# Nanobody edits against a DUF2247 family protein

The target is a DUF2247 family protein from Pseudomonas citronellolis: MVLDGGFCFSEAPWLGWGDIAYGLEHGFLSPVGVVEYAVEGLSAESPVEEYELACMTGDDASDVRECVGRLAASSAQDIEEAKKSWIFLIFLWVFNNKNKYRDPLGVLRSCMRILIIQSLLLL

The starting nanobody, numbered sequentially rather than by an antibody scheme: QVQLVESGGGSVQAGGSLRLSCVASGDIDFIGALGWFRQAPGKEREGVAALNRGSGRTYYADSVKGRFTVSLDNAKNTVYLQMNSLKPEDTALYYCAALEAFIDWEDWREEYDYWGQGTQVTVSA

A model of the two together, with the target as the first chain:
Amino acid sequence: MVLDGGFCFSEAPWLGWGDIAYGLEHGFLSPVGVVEYAVEGLSAESPVEEYELACMTGDDASDVRECVGRLAASSAQDIEEAKKSWIFLIFLWVFNNKNKYRDPLGVLRSCMRILIIQSLLLL
Amino acid sequence: QVQLVESGGGSVQAGGSLRLSCVASGDIDFIGALGWFRQAPGKEREGVAALNRGSGRTYYADSVKGRFTVSLDNAKNTVYLQMNSLKPEDTALYYCAALEAFIDWEDWREEYDYWGQGTQVTVSA
Repeated sequence: MVLDGGFCFSEAPWLGWGDIAYGLEHGFLSPVGVVEYAVEGLSAESPVEEYELACMTGDDASDVRECVGRLAASSAQDIEEAKKSWIFLIFLWVFNNKNKYRDPLGVLRSCMRILIIQSLLLL
Repeated sequence: QVQLVESGGGSVQAGGSLRLSCVASGDIDFIGALGWFRQAPGKEREGVAALNRGSGRTYYADSVKGRFTVSLDNAKNTVYLQMNSLKPEDTALYYCAALEAFIDWEDWREEYDYWGQGTQVTVSA
């Protein structure tokens, strides 16, 4: 499953660039989704790096990853808070689209296994 | 619902190349992974290659690493398997498969949700 960038922006406006980098790394959000997220968040106070990102396309995947990496490096990152945010977004996405999935509970179970089990193994 | 249609199979001499195609249609926005599986006569079906649609990460069976490449064309909703340096052992019925969940290095061979009909690949010595 791959979440829309606009959905992530509208449902989880507290996301920092460290959270976005986490989602991109694990495939919860594609480079196209990251660009969509950046476009939604643009304002007059946005730093130049966010404008650069918003002008990219999904064909610029390595440039998107590099730009997100720079944006994420300038903020505090908490991996456990990032996981909670993505768990919330994944549950909401599957719930809102449950009639589109063959086995929505199976999808949720698969996502939780990866996010939770990987966390336990790192402890 | 998702439909998968494979093409590009055929017969080739050992050392030759083929490119398989799989066109996906239907509710493809809810697919997190696409993959290729194969089944030789008298053997169990095995995973060949897979792609995480979000991250673009690819995974390969050890027997095909360096010879096969999986890729996705989002504009055409088509997943490809480029098969180079083919061996008689690669002879099998090749299936395209799609998964609603996402995959990682441990799970990319797990049971997929949607399957194509298969395309035959035959490699002569």

Every structure and binding outcome here is computed, not measured.

## CDR2 and its neighbouring loops

If we change G to P at position 54, do we lose predicted affinity? Yes, it falls sharply. This CDR2 glycine lies lightly against the target's V2, G27 and L29 to P31, and the mutant finds no reliable pose. Proline may need space or a backbone shape that this spot cannot offer.

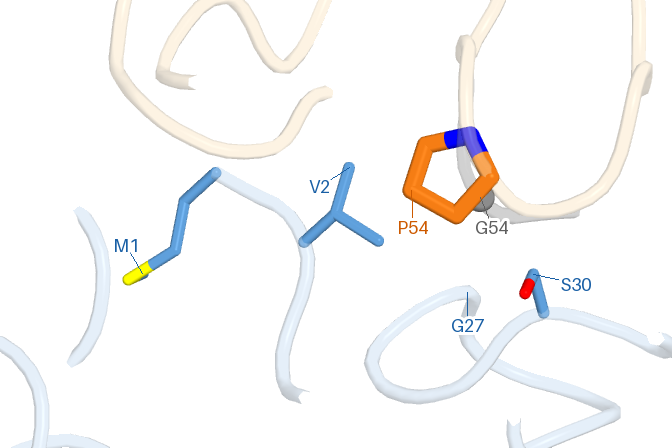
G to P at position 54 near target M1, V2, G27 and S30, with the old side chain gray, the new orange and target residues blue. Throughout, dashed lines are the polar contacts of just the one model drawn; some don't hold up in repeat predictions, and the text doesn't count them.

True or false: would D to Y at position 27, with G to D at position 54, cost predicted binding? True, a great deal. In CDR1, D27 only grazes the target's K100, and the mutant has no dependable pose. Crowding at position 54 is plausible, though either edit could be responsible.

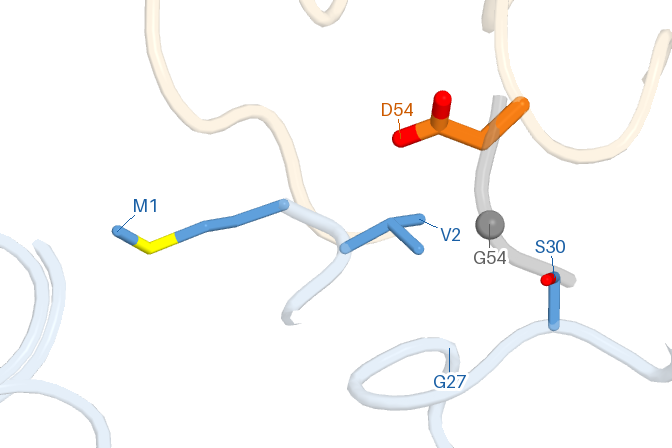
G to D at position 54, near target M1, V2, G27 and S30.

Is Y in place of E at position 100 predicted to bind tighter or looser than the best design so far? Much looser. CDR3's E100 pairs backbones with target M1, rests against target Y101 and R102, and hydrogen-bonds to the backbone of target R102 and D103. Tyrosine yields no trustworthy pose, perhaps because its ring cannot replace a carboxylate that accepts backbone hydrogen bonds.

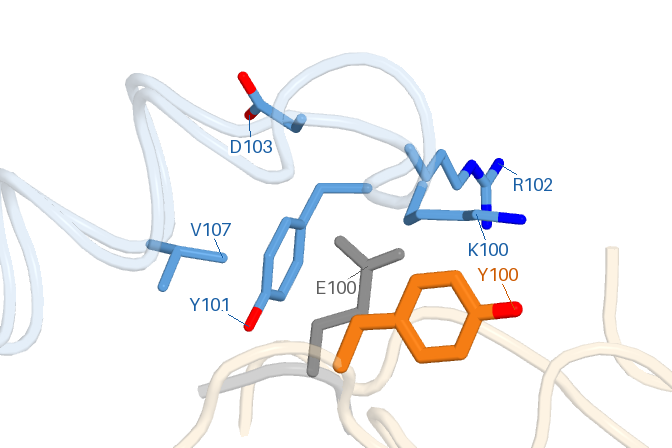
E to Y at position 100, overlaid on the earlier pose near target Y101, R102 and D103.

Is F to D at position 30, with R to I at position 53, a predicted improvement? No, it is a step backward. CDR1's F30 lies against target W93, N97, K100 and Y101. Aspartate keeps only K100, while adding a backbone bond to target M1. In CDR2, I53 gives up arginine's contact with target V2. Hydrogen bonds form to target H26 and Q118, but binder E100 loses its bond to target D103. Removing the ring may matter, though the edits are not separated.

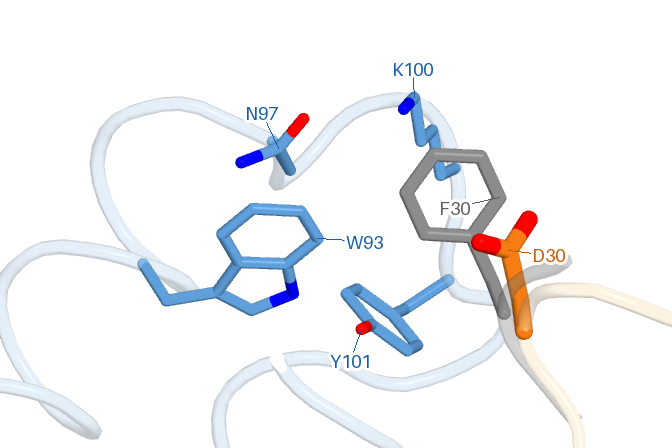
F to D at position 30, beside target W93, N97, K100 and Y101.

## CDR3 and CDR1

If we change E to F at position 100 and D to Y at position 107, do we lose predicted affinity? Yes, it drops steeply, and no convincing pose remains. The edits remove both the glutamate's carboxylate and binder D107's salt bridge with target R113. Since a ring at position 100 was already damaging alone, that edit is the likelier cause.

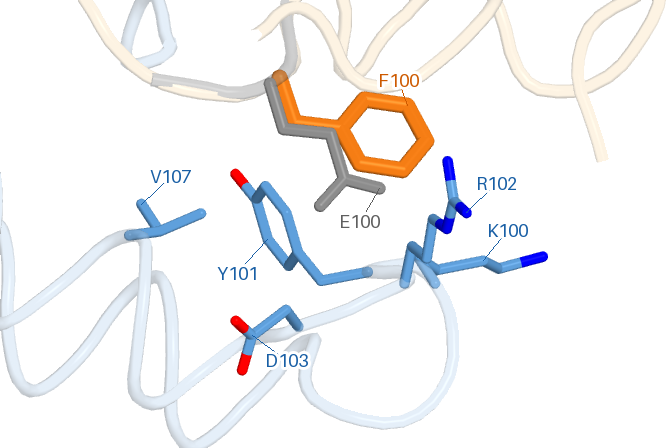
E to F at position 100, overlaid on the earlier pose near target Y101, R102 and D103.

True or false: would F to W at position 102, with D to E at position 104, cost predicted binding? False; it is about the same. Tryptophan covers the same largely greasy patch as phenylalanine: target M1, F28, C111 and I114. Binder D104 had no lasting contact, and the longer glutamate reaches target H26 with a hydrogen bond. The pair brings no net gain, so neither edit is kept.

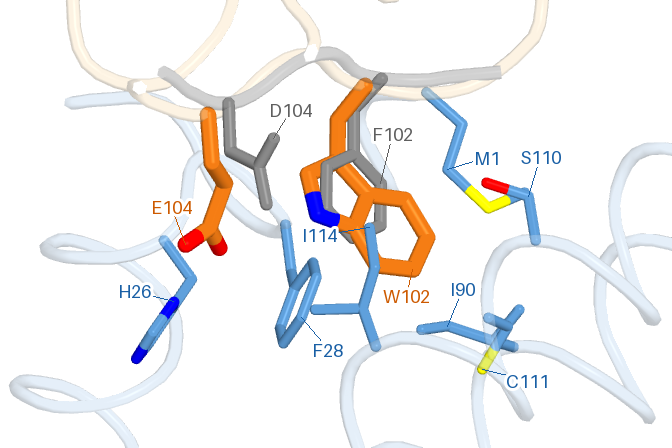
F to W at position 102 and D to E at position 104, near target H26, F28, C111 and I114.

Against the best design so far, is F to S at position 30 predicted to be tighter or looser? Looser. Serine touches target Y101 and pairs backbones with target M1, but leaves W93, N97 and K100. This lone edit suggests that the patch favors a broad side chain.

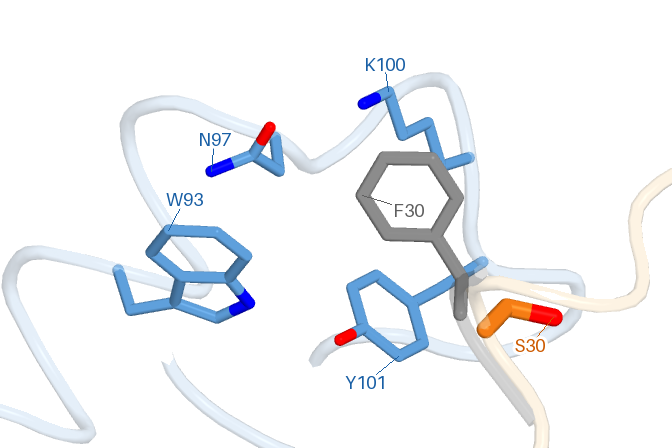
F to S at position 30, beside target W93, N97, K100 and Y101.

Does F to P at position 102 improve predicted binding? Yes, and this mutant becomes the best design so far. Proline stays against target C111 and I114 while easing away from M1 and F28, and binder D113 settles onto target R102. Contacts alone hardly explain the gain; proline may stiffen CDR3 in a suitable shape.

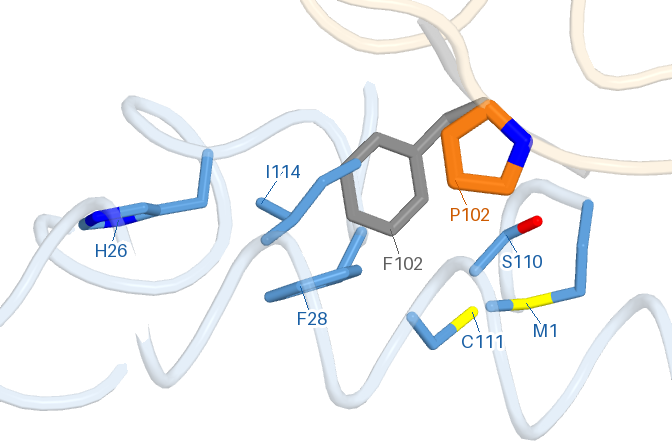
F to P at position 102, near target M1, F28, C111 and I114.

If we change D to Y at position 107 and D to L at position 113, do we lose predicted affinity? No, we gain it, and both edits are carried forward. Y107 lies against target R113, replacing the salt bridge. L113 keeps aspartate's backbone bond and contact with target R102, while binder N52 gains a bond to target H26's backbone. Removing a negative charge near target D103 may help, but neither edit is tested alone.

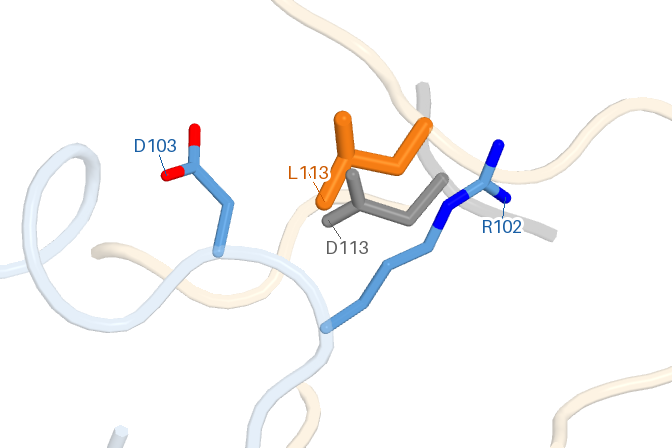
D to L at position 113, beside target R102 and D103.

True or false: would L to K at position 113 cost predicted binding? False; it is retained, and leucine stays. Lysine preserves the backbone bond to target R102 but shifts its side chain to a salt bridge with target D103. Binder W105 also meets target L121. The new charge pair may merely offset the packing surrendered on R102.

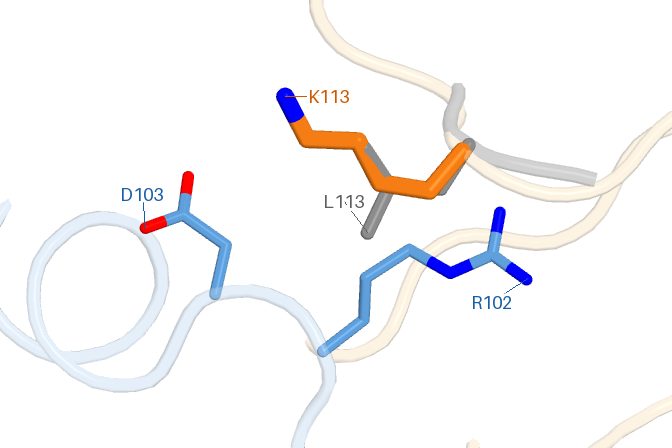
L to K at position 113, beside target R102 and D103.

Is P to Y at position 102 predicted to be tighter or looser than the best design so far? Far looser. In the current model, proline touches target M1, F28, C111 and I114. Tyrosine keeps F28 and I114 and hydrogen-bonds to target H26's backbone. However, binder F30 and E100 lose their backbone bonds to target M1, and binder N52 loses its bond to H26. Since tryptophan was tolerated earlier, size alone is an unlikely cause; the hydroxyl may pull the loop out of place.

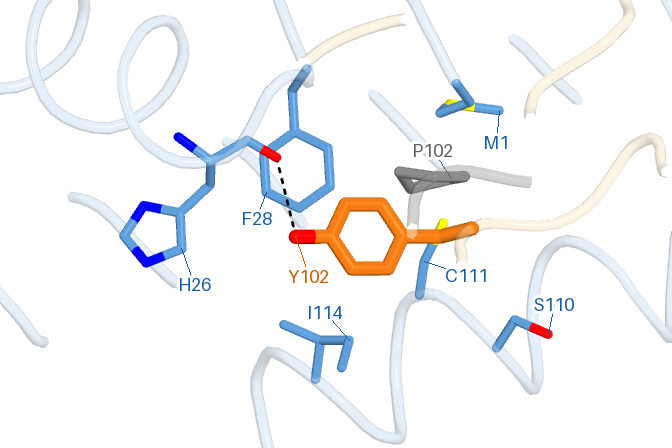
P to Y at position 102, near target M1, H26, F28, C111 and I114.

Is P to R at position 102, with Y to A at position 107, a predicted improvement? No, it is a long step backward, with no credible pose. Arginine brings charge to a position that faced a greasy patch, and alanine removes the ring resting on target R113. Either could contribute.

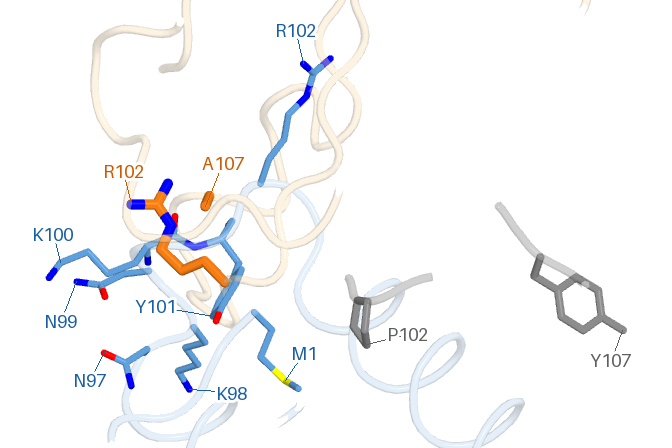
P to R at position 102 and Y to A at position 107, overlaid on the earlier pose with target M1, N97, K100, Y101 and R102.

## Around the three binding loops

If we change G to A at position 54, do we lose predicted affinity? Yes, it falls. Alanine presses on target V2, G27 and S30, which glycine merely brushed, and binder N52 loses its bond to target H26. Even a methyl group seems enough to disturb this close approach.

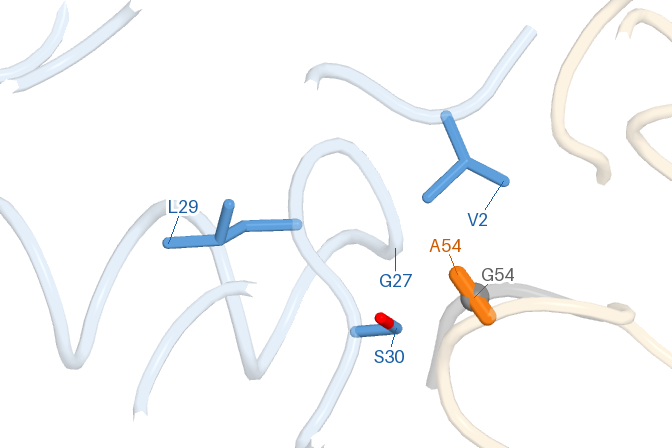
G to A at position 54, against target V2, G27, L29 and S30.

True or false: would W to R at position 105, with E to D at position 111, cost predicted binding? True, binding weakens. In CDR3, W105 had no persistent contact, and arginine only skims the like-charged target R113. D111 forms a salt bridge with R113, which glutamate had hardly reached, but binder Y107 loses its hold there. The new bridge apparently cannot offset the other changes.

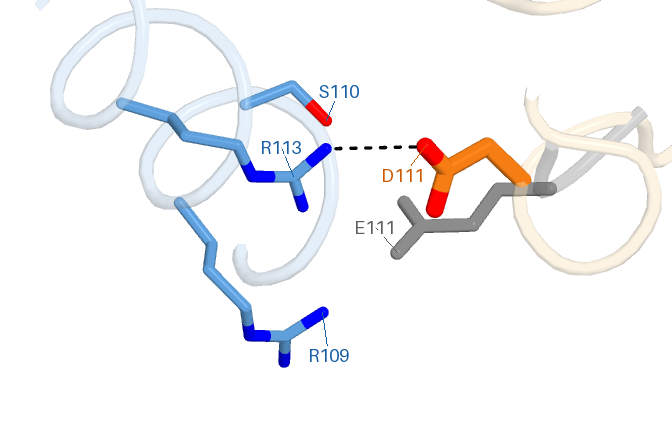
E to D at position 111, near target R109, S110 and R113.

With G to V at position 32 and S to Y at position 55, is predicted binding tighter or looser than for the best design so far? Much looser. CDR1's G32 grazed target M1, whereas valine meets target V2. In CDR2, Y55 leans on target E25 and abandons serine's backbone bond to target R65. Binder P102 gains target G27, but binder N52 loses its bond to target H26. Added bulk at either position may displace the loops.

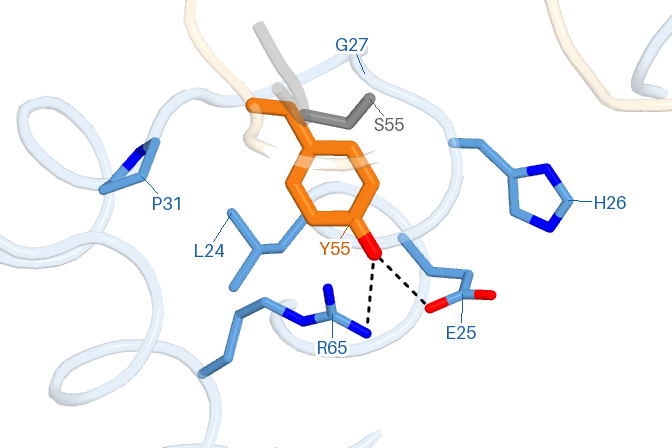
S to Y at position 55, near target E25, H26 and R65.

Does F to W at position 30, with W to N at position 105, improve predicted binding? Yes, making this the best design so far. W30 retains the backbone bond to target M1 and contacts with target N97, K100 and Y101, and reaches W93, which phenylalanine had stopped touching. N105, like the tryptophan it replaces, makes no stable contact. Binder E110 gains a hydrogen bond to target S110 and a salt bridge with target R113, as binder Y107 leaves R113. The larger ring plausibly helps, but the credit cannot be divided.

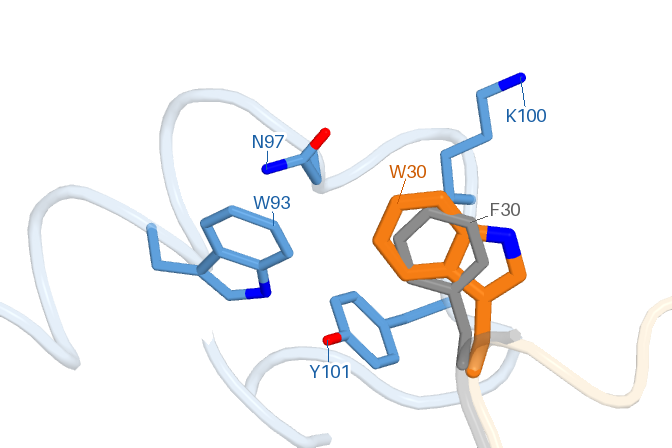
F to W at position 30, beside target W93, N97, K100 and Y101.

If we change S to G at position 55 and E to S at position 100, do we lose predicted affinity? Yes, it falls. G55 only brushes target R65, losing the hydrogen bond. S100 still holds target M1 and Y101 but seems too short to reach target R102 and D103. Binder contacts with target H26, S110 and I114 also slip, and either edit may contribute.

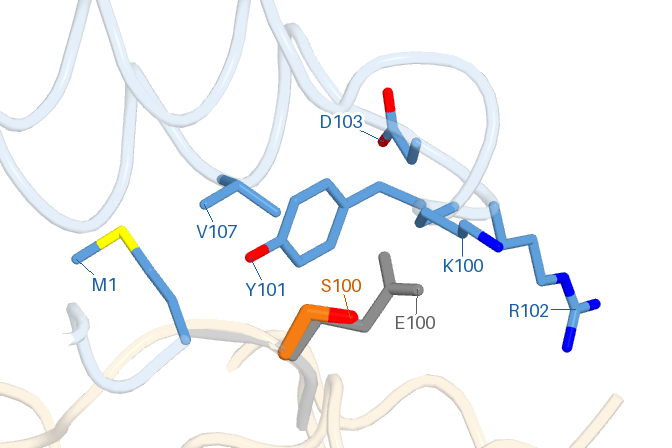
E to S at position 100, near target M1, Y101, R102 and D103.

## The whole interface

The best design overall carries F to W at position 30, F to P at 102, W to N at 105, D to Y at 107 and D to L at 113. It has a confidently modelled interface and is predicted to bind far better than the start.

Its sequence is: QVQLVESGGGSVQAGGSLRLSCVASGDIDWIGALGWFRQAPGKEREGVAALNRGSGRTYYADSVKGRFTVSLDNAKNTVYLQMNSLKPEDTALYYCAALEAPIDNEYWREEYLYWGQGTQVTVSA

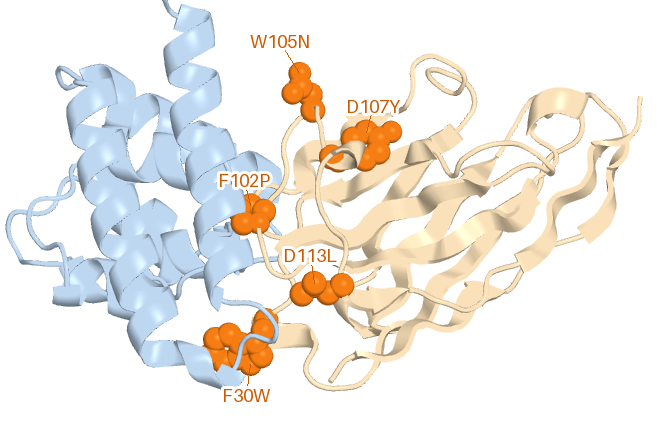
The final complex, with the target pale blue, the binder pale orange and side chains that differ from the start as orange spheres.

The predictions favor a large aromatic at binder position 30, covering target W93, N97, K100 and Y101. They favor glutamate at 100, bonding to the backbone of target R102 and D103, and proline at 102, against target M1, F28, C111 and I114. Binder positions 30 and 100 both pair backbones with target M1.

In CDR2, they favor glycine at 54, with N52, S55 and R57 engaging target H26, R65 and E25, respectively. Binder D104, E106 and E110 offer acidic partners to target R113. Leucine and lysine serve about equally at binder position 113, beside target R102 and D103.

The models disfavor replacing binder G54, placing small polar residues at 30, rings at 100 or tyrosine at 102. Arginine at 102 and added bulk at 32 and 55 are also suspect, though tested only in combinations. Above all, the predictions argue against gaining a new contact at the expense of the existing bonds to the target's backbone.